The target was the molybdopterin biosynthesis protein MoeB from Gimesia, or possibly a single domain of it. The site was a patch of helices, loops and a short stretch of strand, with polar and nonpolar side chains side by side.

Target sequence: MQTISTTELRGKMQRNEKGILVNTLTQDEFEKAHIPNSLNIPEQQDDFVSQVEQAAGSKELPVIVYCASQECGSSEQAAQKLEQAGFSNVYDYEGGANSWSEAGEQLVAGA

The binder was a nanobody of 113 residues, which started as: QVQLQESGGGLVQAGGSLRLSCAASGNINGFGIMGWYRQAPGKEREFVAAITSSGYTLYADSVKGRFTISRDNAKNTVYLQMNSLKPEDTAVYYCASSAGLYWGQGTQVTVSS

The two are predicted to dock like this:
């Protein structure tokens, strides 16, 4: 699995690169604050891998996972699950929503 | 900056259909999630449907099976096909991009019994 920095994620979004951005937190945490264009697919749910595959449309589409901060482990666990399931293009945004906000980017609330 | 323009709202009898359109202009950054929200008088704005650039769709439980979201990436346009409309669907419908970062002005949908 690969990691991705805030600068790299910002660049991918600015270039409108293909991929999906997955917030691995619970729905309650997602609704408080999340990165724009995130899908909420909690890492702990039993059908996590199948939901990510449905959202991506393939195992080859880039999937970027993140959670709240560097100290949150659910995005790393999510990335490992996806790689074990044969996803070929997985990135862990380790800094998460906290790093995105600290870099001056907006977070949004709601579903 | 993105500008969103909704159209297609109106008055319809219960059981009828409407199709909403949302044209986006400007630079759409990110992974391109677009969607629809609605707000009835005296209520909070609520999620209706969303679609990703890859065509993955999400629906609120209250509209699942009756509403269909679609998009034409070449036209930068998202559609909401609303079938089997109920008076409870009466609301201002807002197009949104980036999961709520940008909003349109809204289009009124009124469903009479």
């Amino acid at each position: 699995m690969q990691t991705i920095s805030t600068t790299e994620l910002r660049g991918k979004m600015q270039r409108n690169e293909k991929g999906i951005l997955v917030n691995t937190l619970t729905q309650d945490e997602f609704e408080k604050a999340h990165i724009p264009n995130s899908l909420n697919i909690p890492e702990q749910q039993d059908d996590f891998v199948s939901q990510v595959e449905q959202a991506a449309g393939s195992k080859e589409l880039p999937v970027i996972v993140y959670c709240a901060s560097q100290e949150c482990g659910s995005s790393e666990q999510a990335a490992q699950k996806l790689e074990q399931a044969g996803f070929s293009n997985v990135y862990d945004y380790e800094g998460g929503a906290n790093s995105w906000s600290e870099a001056g980017e907006q977070l949004v609330a709601g579903a | 900056q993105v500008q969103l323009q909704e159209s297609g709202g109106g008055l319809v009898q219960a059981g009828g259909s409407l199709r909403l359109s949302c044209a986006a202009s400007g630079n759409i950054n990110g992974f391109g999630i677009m969607g629809w929200y609605r707000q009835a008088p005296g209520k909070e704005r609520e999620f209706v449907a969303a679609i990703t650039s890859s065509g993955y769709t999400l629906y609120a439980d209250s509209v699942k099976g009756r509403f269909t979201i679609s998009r034409d990436n070449a036209k930068n346009t998202v559609y909401l096909q609303m079938n089997s409309l109920k008076p409870e669907d009466t609301a201002v419908y807002y197009c949104a991009s980036s999961a709520g970062l940008y909003w349109g002005q809204g289009t009124q949908v009124t469903v009479s019994s």

Residues are numbered sequentially along each chain, not by an antibody scheme. All structures and binding effects here were computed, and none was measured. Each candidate carried one swap in the nanobody and was compared with the reference, the best design up to that point.

The first candidate changed tyrosine 56 to aspartate in CDR2. The tyrosine had hydrogen-bonded to the target's Gln51 and rested against its Gln54 and Ala55. The candidate was a poorer predicted binder, and no reliable pose emerged. A short carboxylate probably could neither cover that helix surface nor reach Gln51.

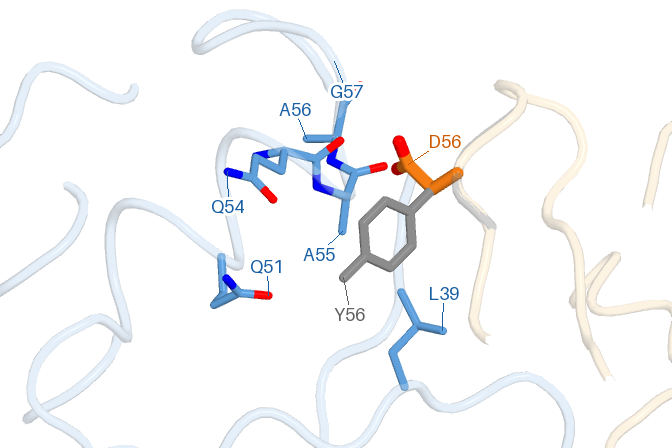
Tyrosine 56 to aspartate, overlaid on the reference pose near the target's Gln51, Gln54 and Ala55, with the old side chain gray, the new one orange and target residues blue. Each close-up shows one of several predicted models, with close polar atoms joined by dashes; the text follows the consensus of the predictions, so the two can differ.

Also in CDR2, threonine 52, which lay against the target's Leu39, was changed to aspartate. This scored below the reference, and its placement on the target was uncertain. Holding a charge against a leucine likely cost hydration with nothing to repay it.

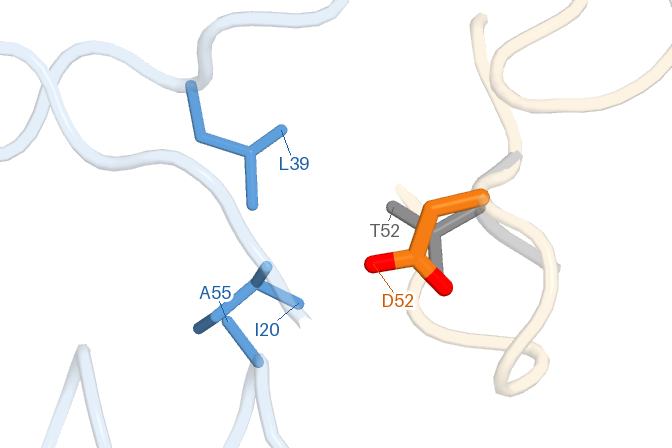
Threonine 52 to aspartate, overlaid on the reference pose beside the target's Ile20, Leu39 and Ala55.

The swap of serine 54 to leucine replaced a CDR2 residue that hydrogen-bonded to the backbone of the target's Ala55. It ranked worse and gave no dependable model of the complex. Leucine has no hydroxyl to make that bond, and its bulk may have been hard to fit.

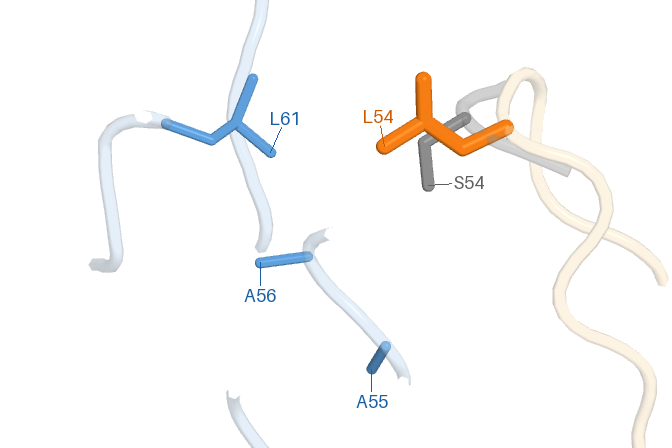
Serine 54 to leucine, with the target's Ala55, Ala56 and Leu61.

In CDR1, glycine 30 only grazed the target's Asn16 and Glu17. Changing it to methionine was predicted to be deleterious, and the pose could not be established. So light a contact explains little, though the loop may have relied on glycine's flexibility.

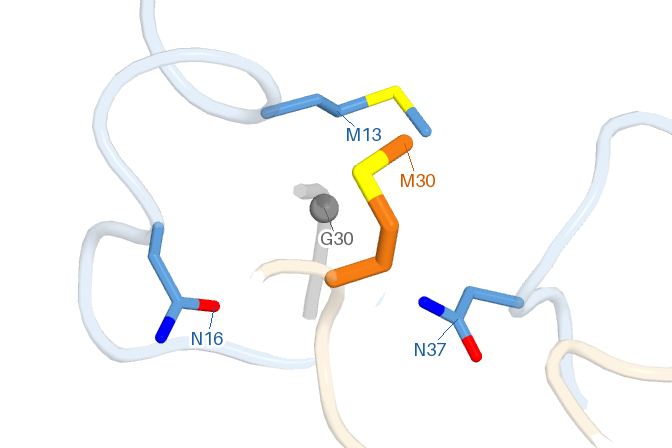
Glycine 30 to methionine, with the target's Met13, Asn16 and Asn37.

Changing tyrosine 56 to lysine put a positive charge in place of the ring that met the target's Gln51, Gln54 and Ala55. The candidate was expected to be a weaker binder and had no trustworthy pose. Since both charges had now fared poorly, the missing ring seemed a likelier cause than the sign of the charge.

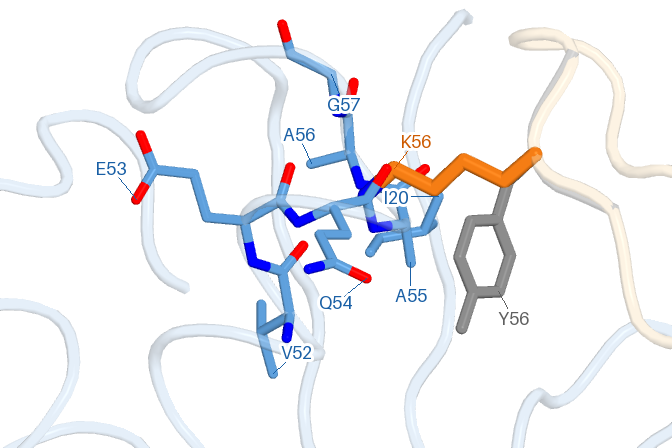
Tyrosine 56 to lysine, overlaid on the reference pose near the target's Gln54, Ala55 and Ala56.

Isoleucine 33 to valine shortened a CDR1 residue that touched the target's Asn37 and Leu39 and hydrogen-bonded to Asn37 through its backbone. The candidate was a better predicted binder and became the reference. Valine kept those contacts and added a bond between its backbone and that of Asn37. The pose shifted: the nanobody's Asn27 and Gly32 gained backbone hydrogen bonds to the target's Asn16 and Gly19, respectively, and its Tyr37 took over from Leu101 against the target's Pro36. Shedding one carbon plausibly let the backbones come closer.

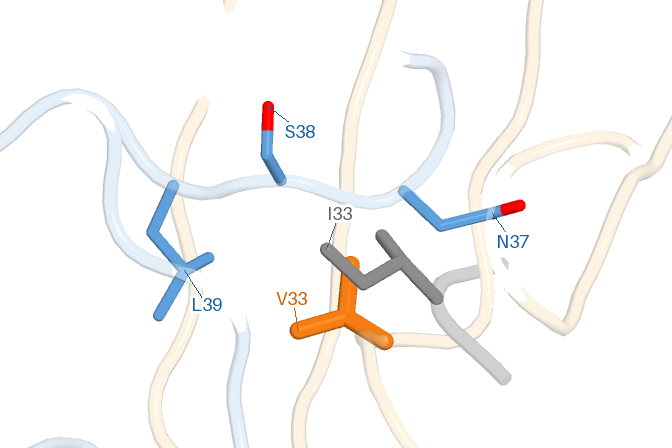
Isoleucine 33 to valine, with the target's Asn37, Ser38 and Leu39.

In CDR3, alanine 99 was changed to glutamate. The alanine had sat against the target's Met13 and Trp100, with its backbone bonded to Asn37. This candidate ranked far worse. Glutamate hydrogen-bonded to the target's His34 and Asn37 backbone, but left Met13 and Trp100, and the pose moved, undoing the Asn16, Gly19 and Pro36 contacts that had come with valine. A nonpolar niche suited to a methyl group probably could not house a long, charged side chain.

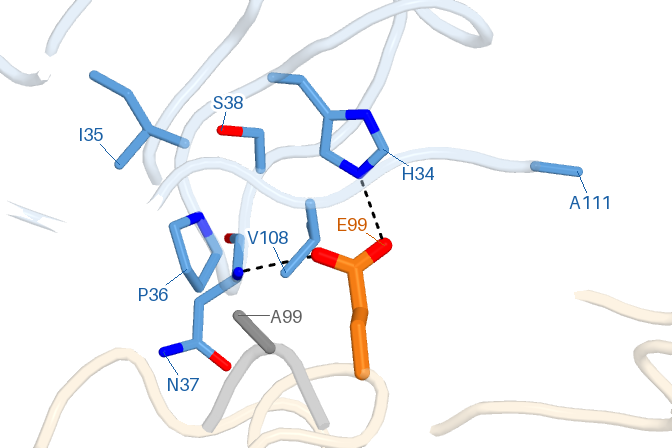
Alanine 99 to glutamate, with the old binder overlaid on the new pose near the target's His34, Pro36 and Asn37.

Next came phenylalanine 31 to methionine in CDR1. The phenylalanine had touched the target's Met13, Glu17, Lys18, Gly19, Ile20 and Ile64, and shared a backbone hydrogen bond with Glu17. The swap was predicted to be beneficial and was carried forward. Yet methionine made no lasting contact, and the nanobody's Gly32 lost its bond to the target's Gly19, while its Ser98 gained one to the target's Asn16. The contacts did not readily explain the improvement.

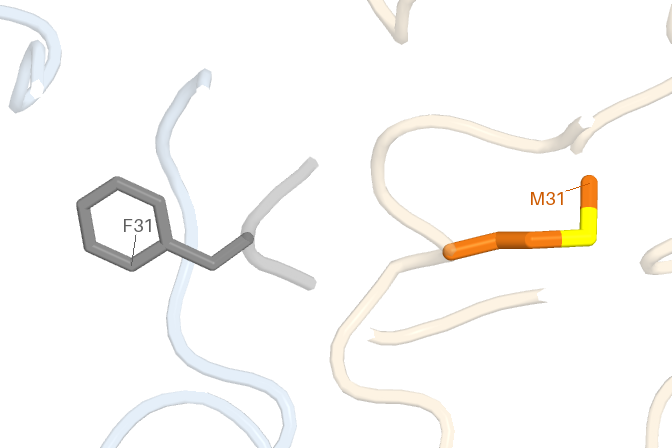
Phenylalanine 31 to methionine, with the old binder overlaid on the new pose and no target residue near enough to draw.

Alanine 99 to serine added a hydroxyl to the methyl group that now lay against the target's Met13. The candidate scored far below the reference and could not be placed with confidence. Serine is scarcely larger than alanine, so this result and the glutamate one together suggested that polarity was unwelcome here.

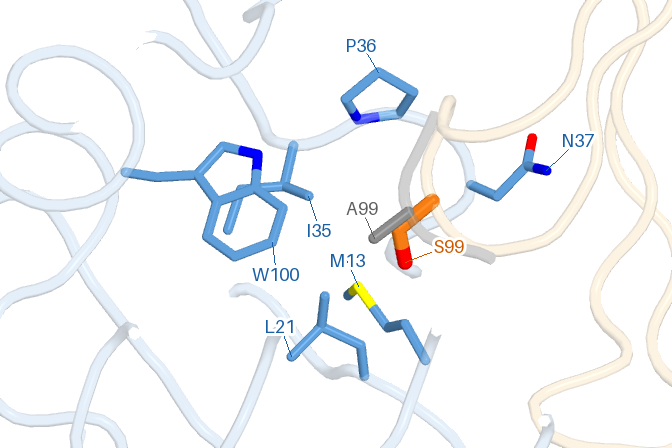
Alanine 99 to serine, with the target's Met13, Leu21, Asn37 and Trp100.

Tyrosine 56, still bonded to the target's Gln51 and lying over Gln54 and Ala55, was then changed to arginine. The result was a much poorer predicted binder with no settled pose. Arginine offers a flat group and hydrogen-bond donors, but on a flexible, charged side chain these apparently could not stand in for the ring.

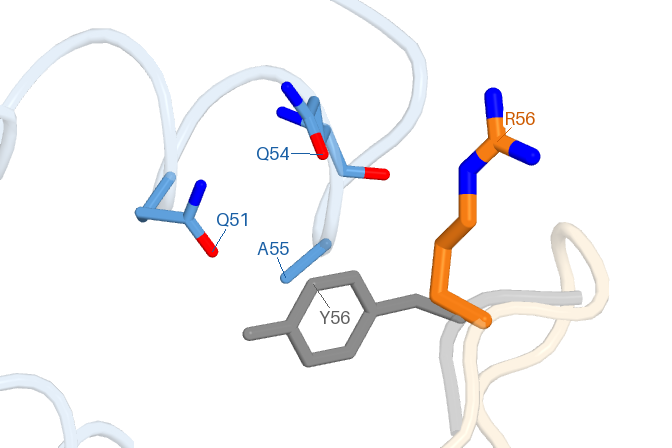
Tyrosine 56 to arginine, overlaid on the reference pose by the target's Gln51, Gln54 and Ala55.

Tyrosine 56 to isoleucine presented a purely nonpolar side chain to the same target residues, Gln51, Gln54 and Ala55. It ranked far worse. Isoleucine still touched Gln54 and Ala55 but made no bond to Gln51, which suggested that nonpolar contact alone was not enough.

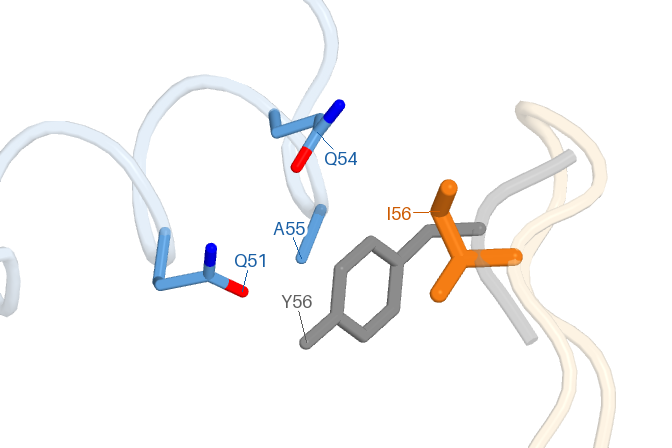
Tyrosine 56 to isoleucine, with the target's Gln51, Gln54 and Ala55.

Back in CDR1, asparagine 29, which just brushed the target's Asn16, was changed to tyrosine. This scored below the reference. The tyrosine likewise only skimmed Asn16, so the larger side chain added no interface, and the contacts left the decline unexplained.

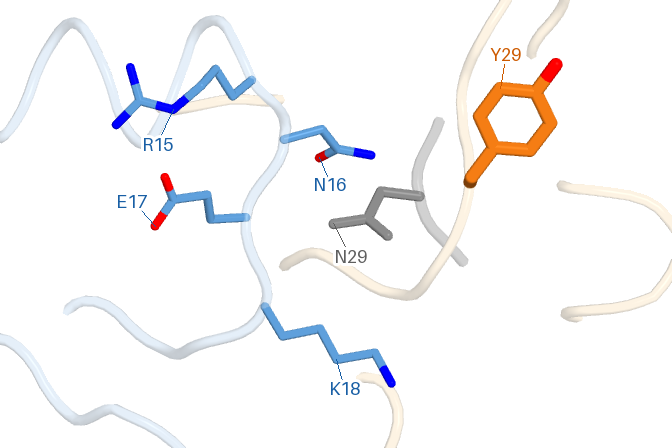
Asparagine 29 to tyrosine, with the target's Arg15, Asn16, Glu17 and Lys18.

Valine 33 to glutamine altered the residue now nestled against the target's Ile20 and Asn37. The candidate was expected to be a much weaker binder. Glutamine still touched Ile20 and bonded to Asn37 through its backbone, and the nanobody's Phe47 reached the target's Ala111, but the new amide found no partner. Taken with the isoleucine result, this pointed to a preference for a compact, nonpolar side chain.

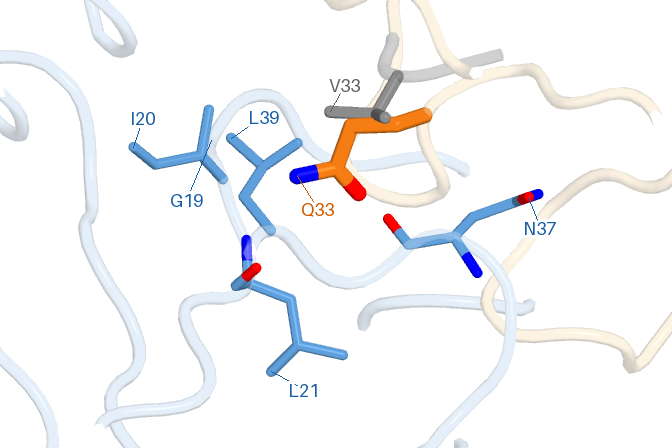
Valine 33 to glutamine, with the target's Ile20, Leu21, Asn37 and Leu39.

Alanine 50 in CDR2, in only faint contact with the target's Leu39, was changed to glutamate. The swap was predicted to be strongly deleterious, and the modelled pose was unreliable. As with aspartate at position 52, a carboxylate near that leucine was probably costly, and there may have been little room for it.

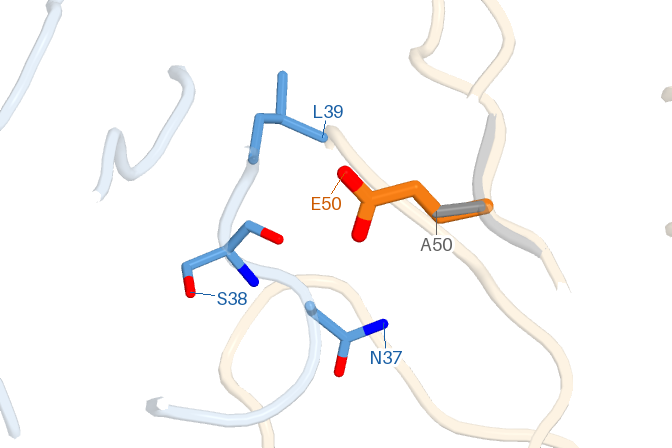
Alanine 50 to glutamate, overlaid on the reference pose near the target's Asn37, Ser38 and Leu39.

Tyrosine 56 to asparagine put a short, neutral amide where the ring had spanned the target's Gln51, Gln54 and Ala55. This candidate scored far below the reference. Asparagine retained only a glancing contact with Ala55. All the replacements tried here were consistent with a need for tyrosine's combination of broad surface and far-reaching hydroxyl.

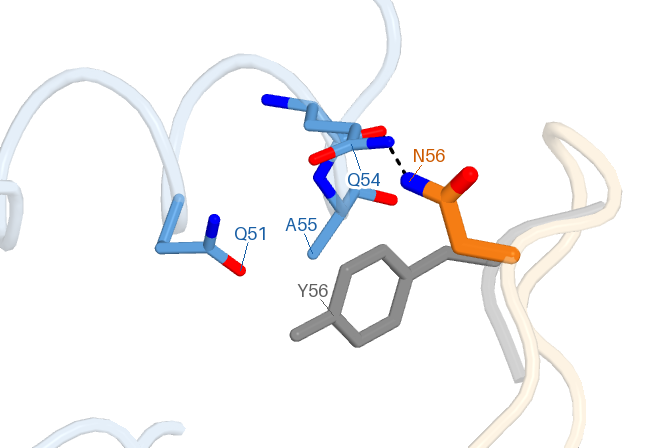
Tyrosine 56 to asparagine, with the target's Gln51, Gln54 and Ala55.

Serine 54, by now hydrogen-bonded to the backbone at both Gln54 and Ala55 of the target, was changed to aspartate. The candidate was a much poorer predicted binder, with no convincing pose. The serine probably donated to backbone carbonyls near the end of the helix, which neither leucine nor a charged aspartate can do, and a carboxylate would also tend to repel those oxygens.

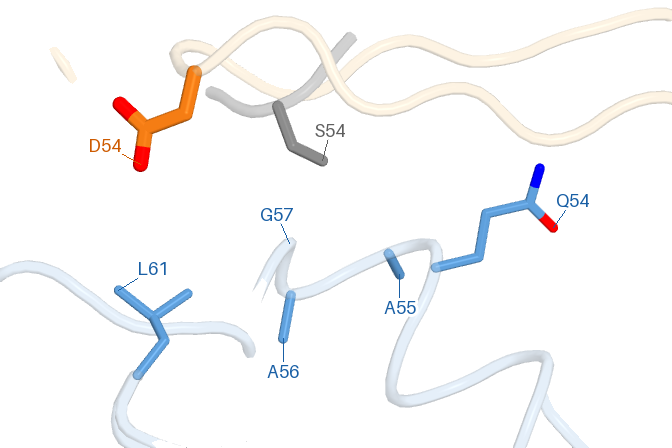
Serine 54 to aspartate, with the target's Gln54, Ala55, Ala56 and Gly57.

In CDR3, leucine 101 to aspartate replaced a side chain that leaned on the target's Met13 and Gln14. It ranked far worse. The aspartate lost those contacts and ended up near the target's Glu105, another negative charge. The nanobody's Met31 picked up the target's Lys12 and Ile64, and its Gly32 bonded to the target's Gly19 again, but the lost packing and the repulsion likely outweighed these gains.

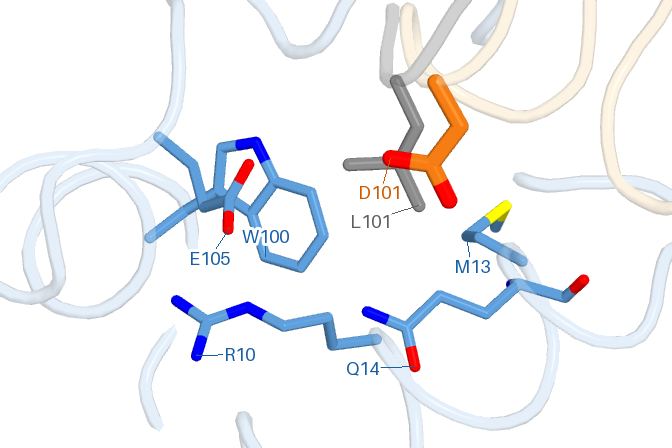
Leucine 101 to aspartate, with the target's Met13, Gln14 and Glu105.

Glycine 32 to asparagine added a side chain at a CDR1 position that had no persistent contact with the target. The candidate was expected to be a much stronger binder and became the reference. Asparagine settled against the target's Lys18, Gly19 and Leu61 and hydrogen-bonded to the Gly19 backbone. Elsewhere, the nanobody's Phe47, Leu58 and Ala99 gained contacts with the target's His34, Asn40 and Trp100, respectively. The amide seemed to fill an unused space and anchor the loop, which may have steadied the wider interface.

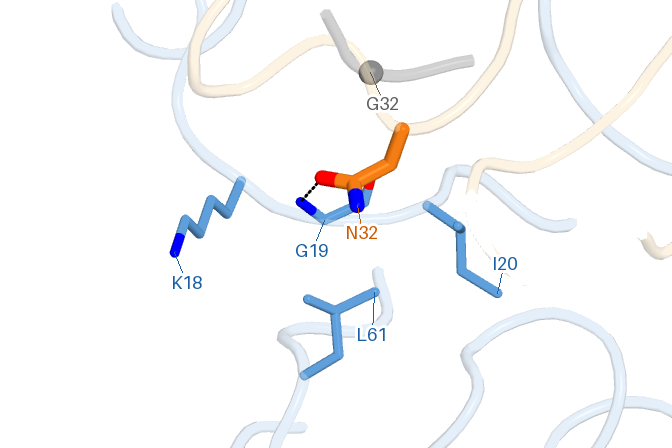
Glycine 32 to asparagine, with the target's Lys18, Gly19, Ile20 and Leu61.

Glycine 100 in CDR3, whose backbone bonded to the target's Asn37, was changed to phenylalanine. This scored far below the reference. The ring touched the target's Arg10, Met13, Gln14, Trp100 and Glu105, and the nanobody's Tyr37 gained a bond to the target's His34. However, the bond from position 100 to Asn37 disappeared, and the nanobody's Tyr37, Phe47 and Thr52 lost their packing against the target's Pro36, His34 and Leu39, respectively. Making room for the ring probably disturbed the fit elsewhere.

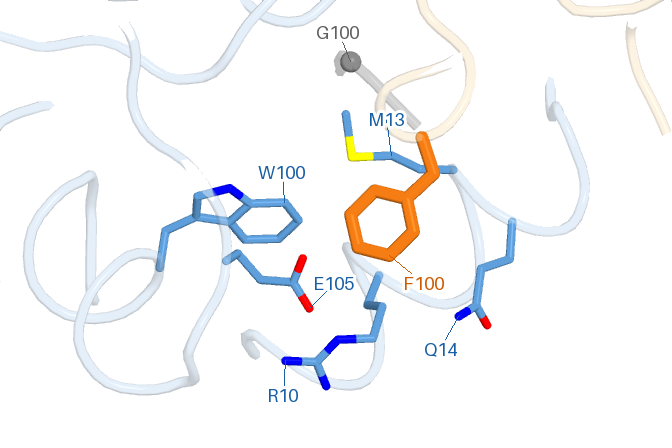
Glycine 100 to phenylalanine, with the old binder overlaid on the new pose near the target's Arg10, Met13, Gln14, Trp100 and Glu105.

The best design overall combined isoleucine 33 to valine, phenylalanine 31 to methionine and glycine 32 to asparagine, all in CDR1. It ranked far better than the starting nanobody, and its interface was predicted with confidence.

Its sequence was: QVQLQESGGGLVQAGGSLRLSCAASGNINGMNVMGWYRQAPGKEREFVAAITSSGYTLYADSVKGRFTISRDNAKNTVYLQMNSLKPEDTAVYYCASSAGLYWGQGTQVTVSS

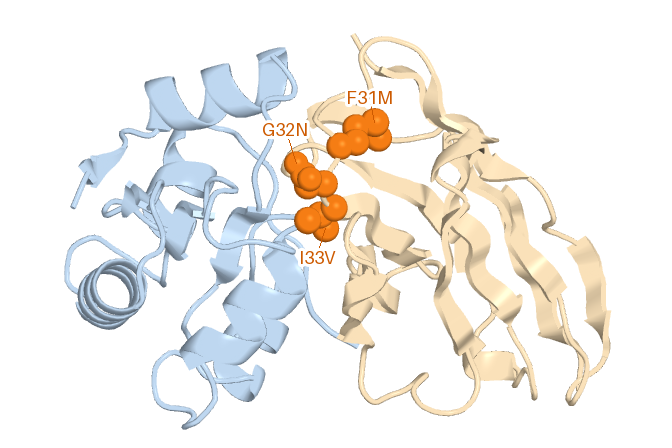
The whole final complex, with the target pale blue, the binder pale orange and the side chains that differ from the start as orange spheres.

In the final model, the target's Asn37 was the hub, hydrogen-bonding to the nanobody's CDR3 backbone from Ala96 to Gly100. Framework residues Tyr37, Arg45, Phe47 and Trp103 met the target around His34, Pro36 and its C-terminal tail, though none of them was varied.

The predictions favored a binder with a compact, nonpolar valine at position 33, facing the target's Ile20 and Asn37, and an asparagine at 32 bonded to the target's Gly19 backbone. At 31 they preferred methionine to phenylalanine, for unclear reasons. In CDR2 they favored keeping Thr52 against the target's Leu39, Ser54 as a small hydroxyl partner for the target's backbone, and Tyr56 to cover the helix and reach its Gln51. In CDR3 they favored a small, nonpolar Ala99 and a larger nonpolar Leu101 against the target's Met13, with glycine between them. They disfavored acidic side chains near the target's Leu39, Ala55 backbone or Glu105, polar ones at binder positions 33 and 99, and added bulk at 29, 30 and 100.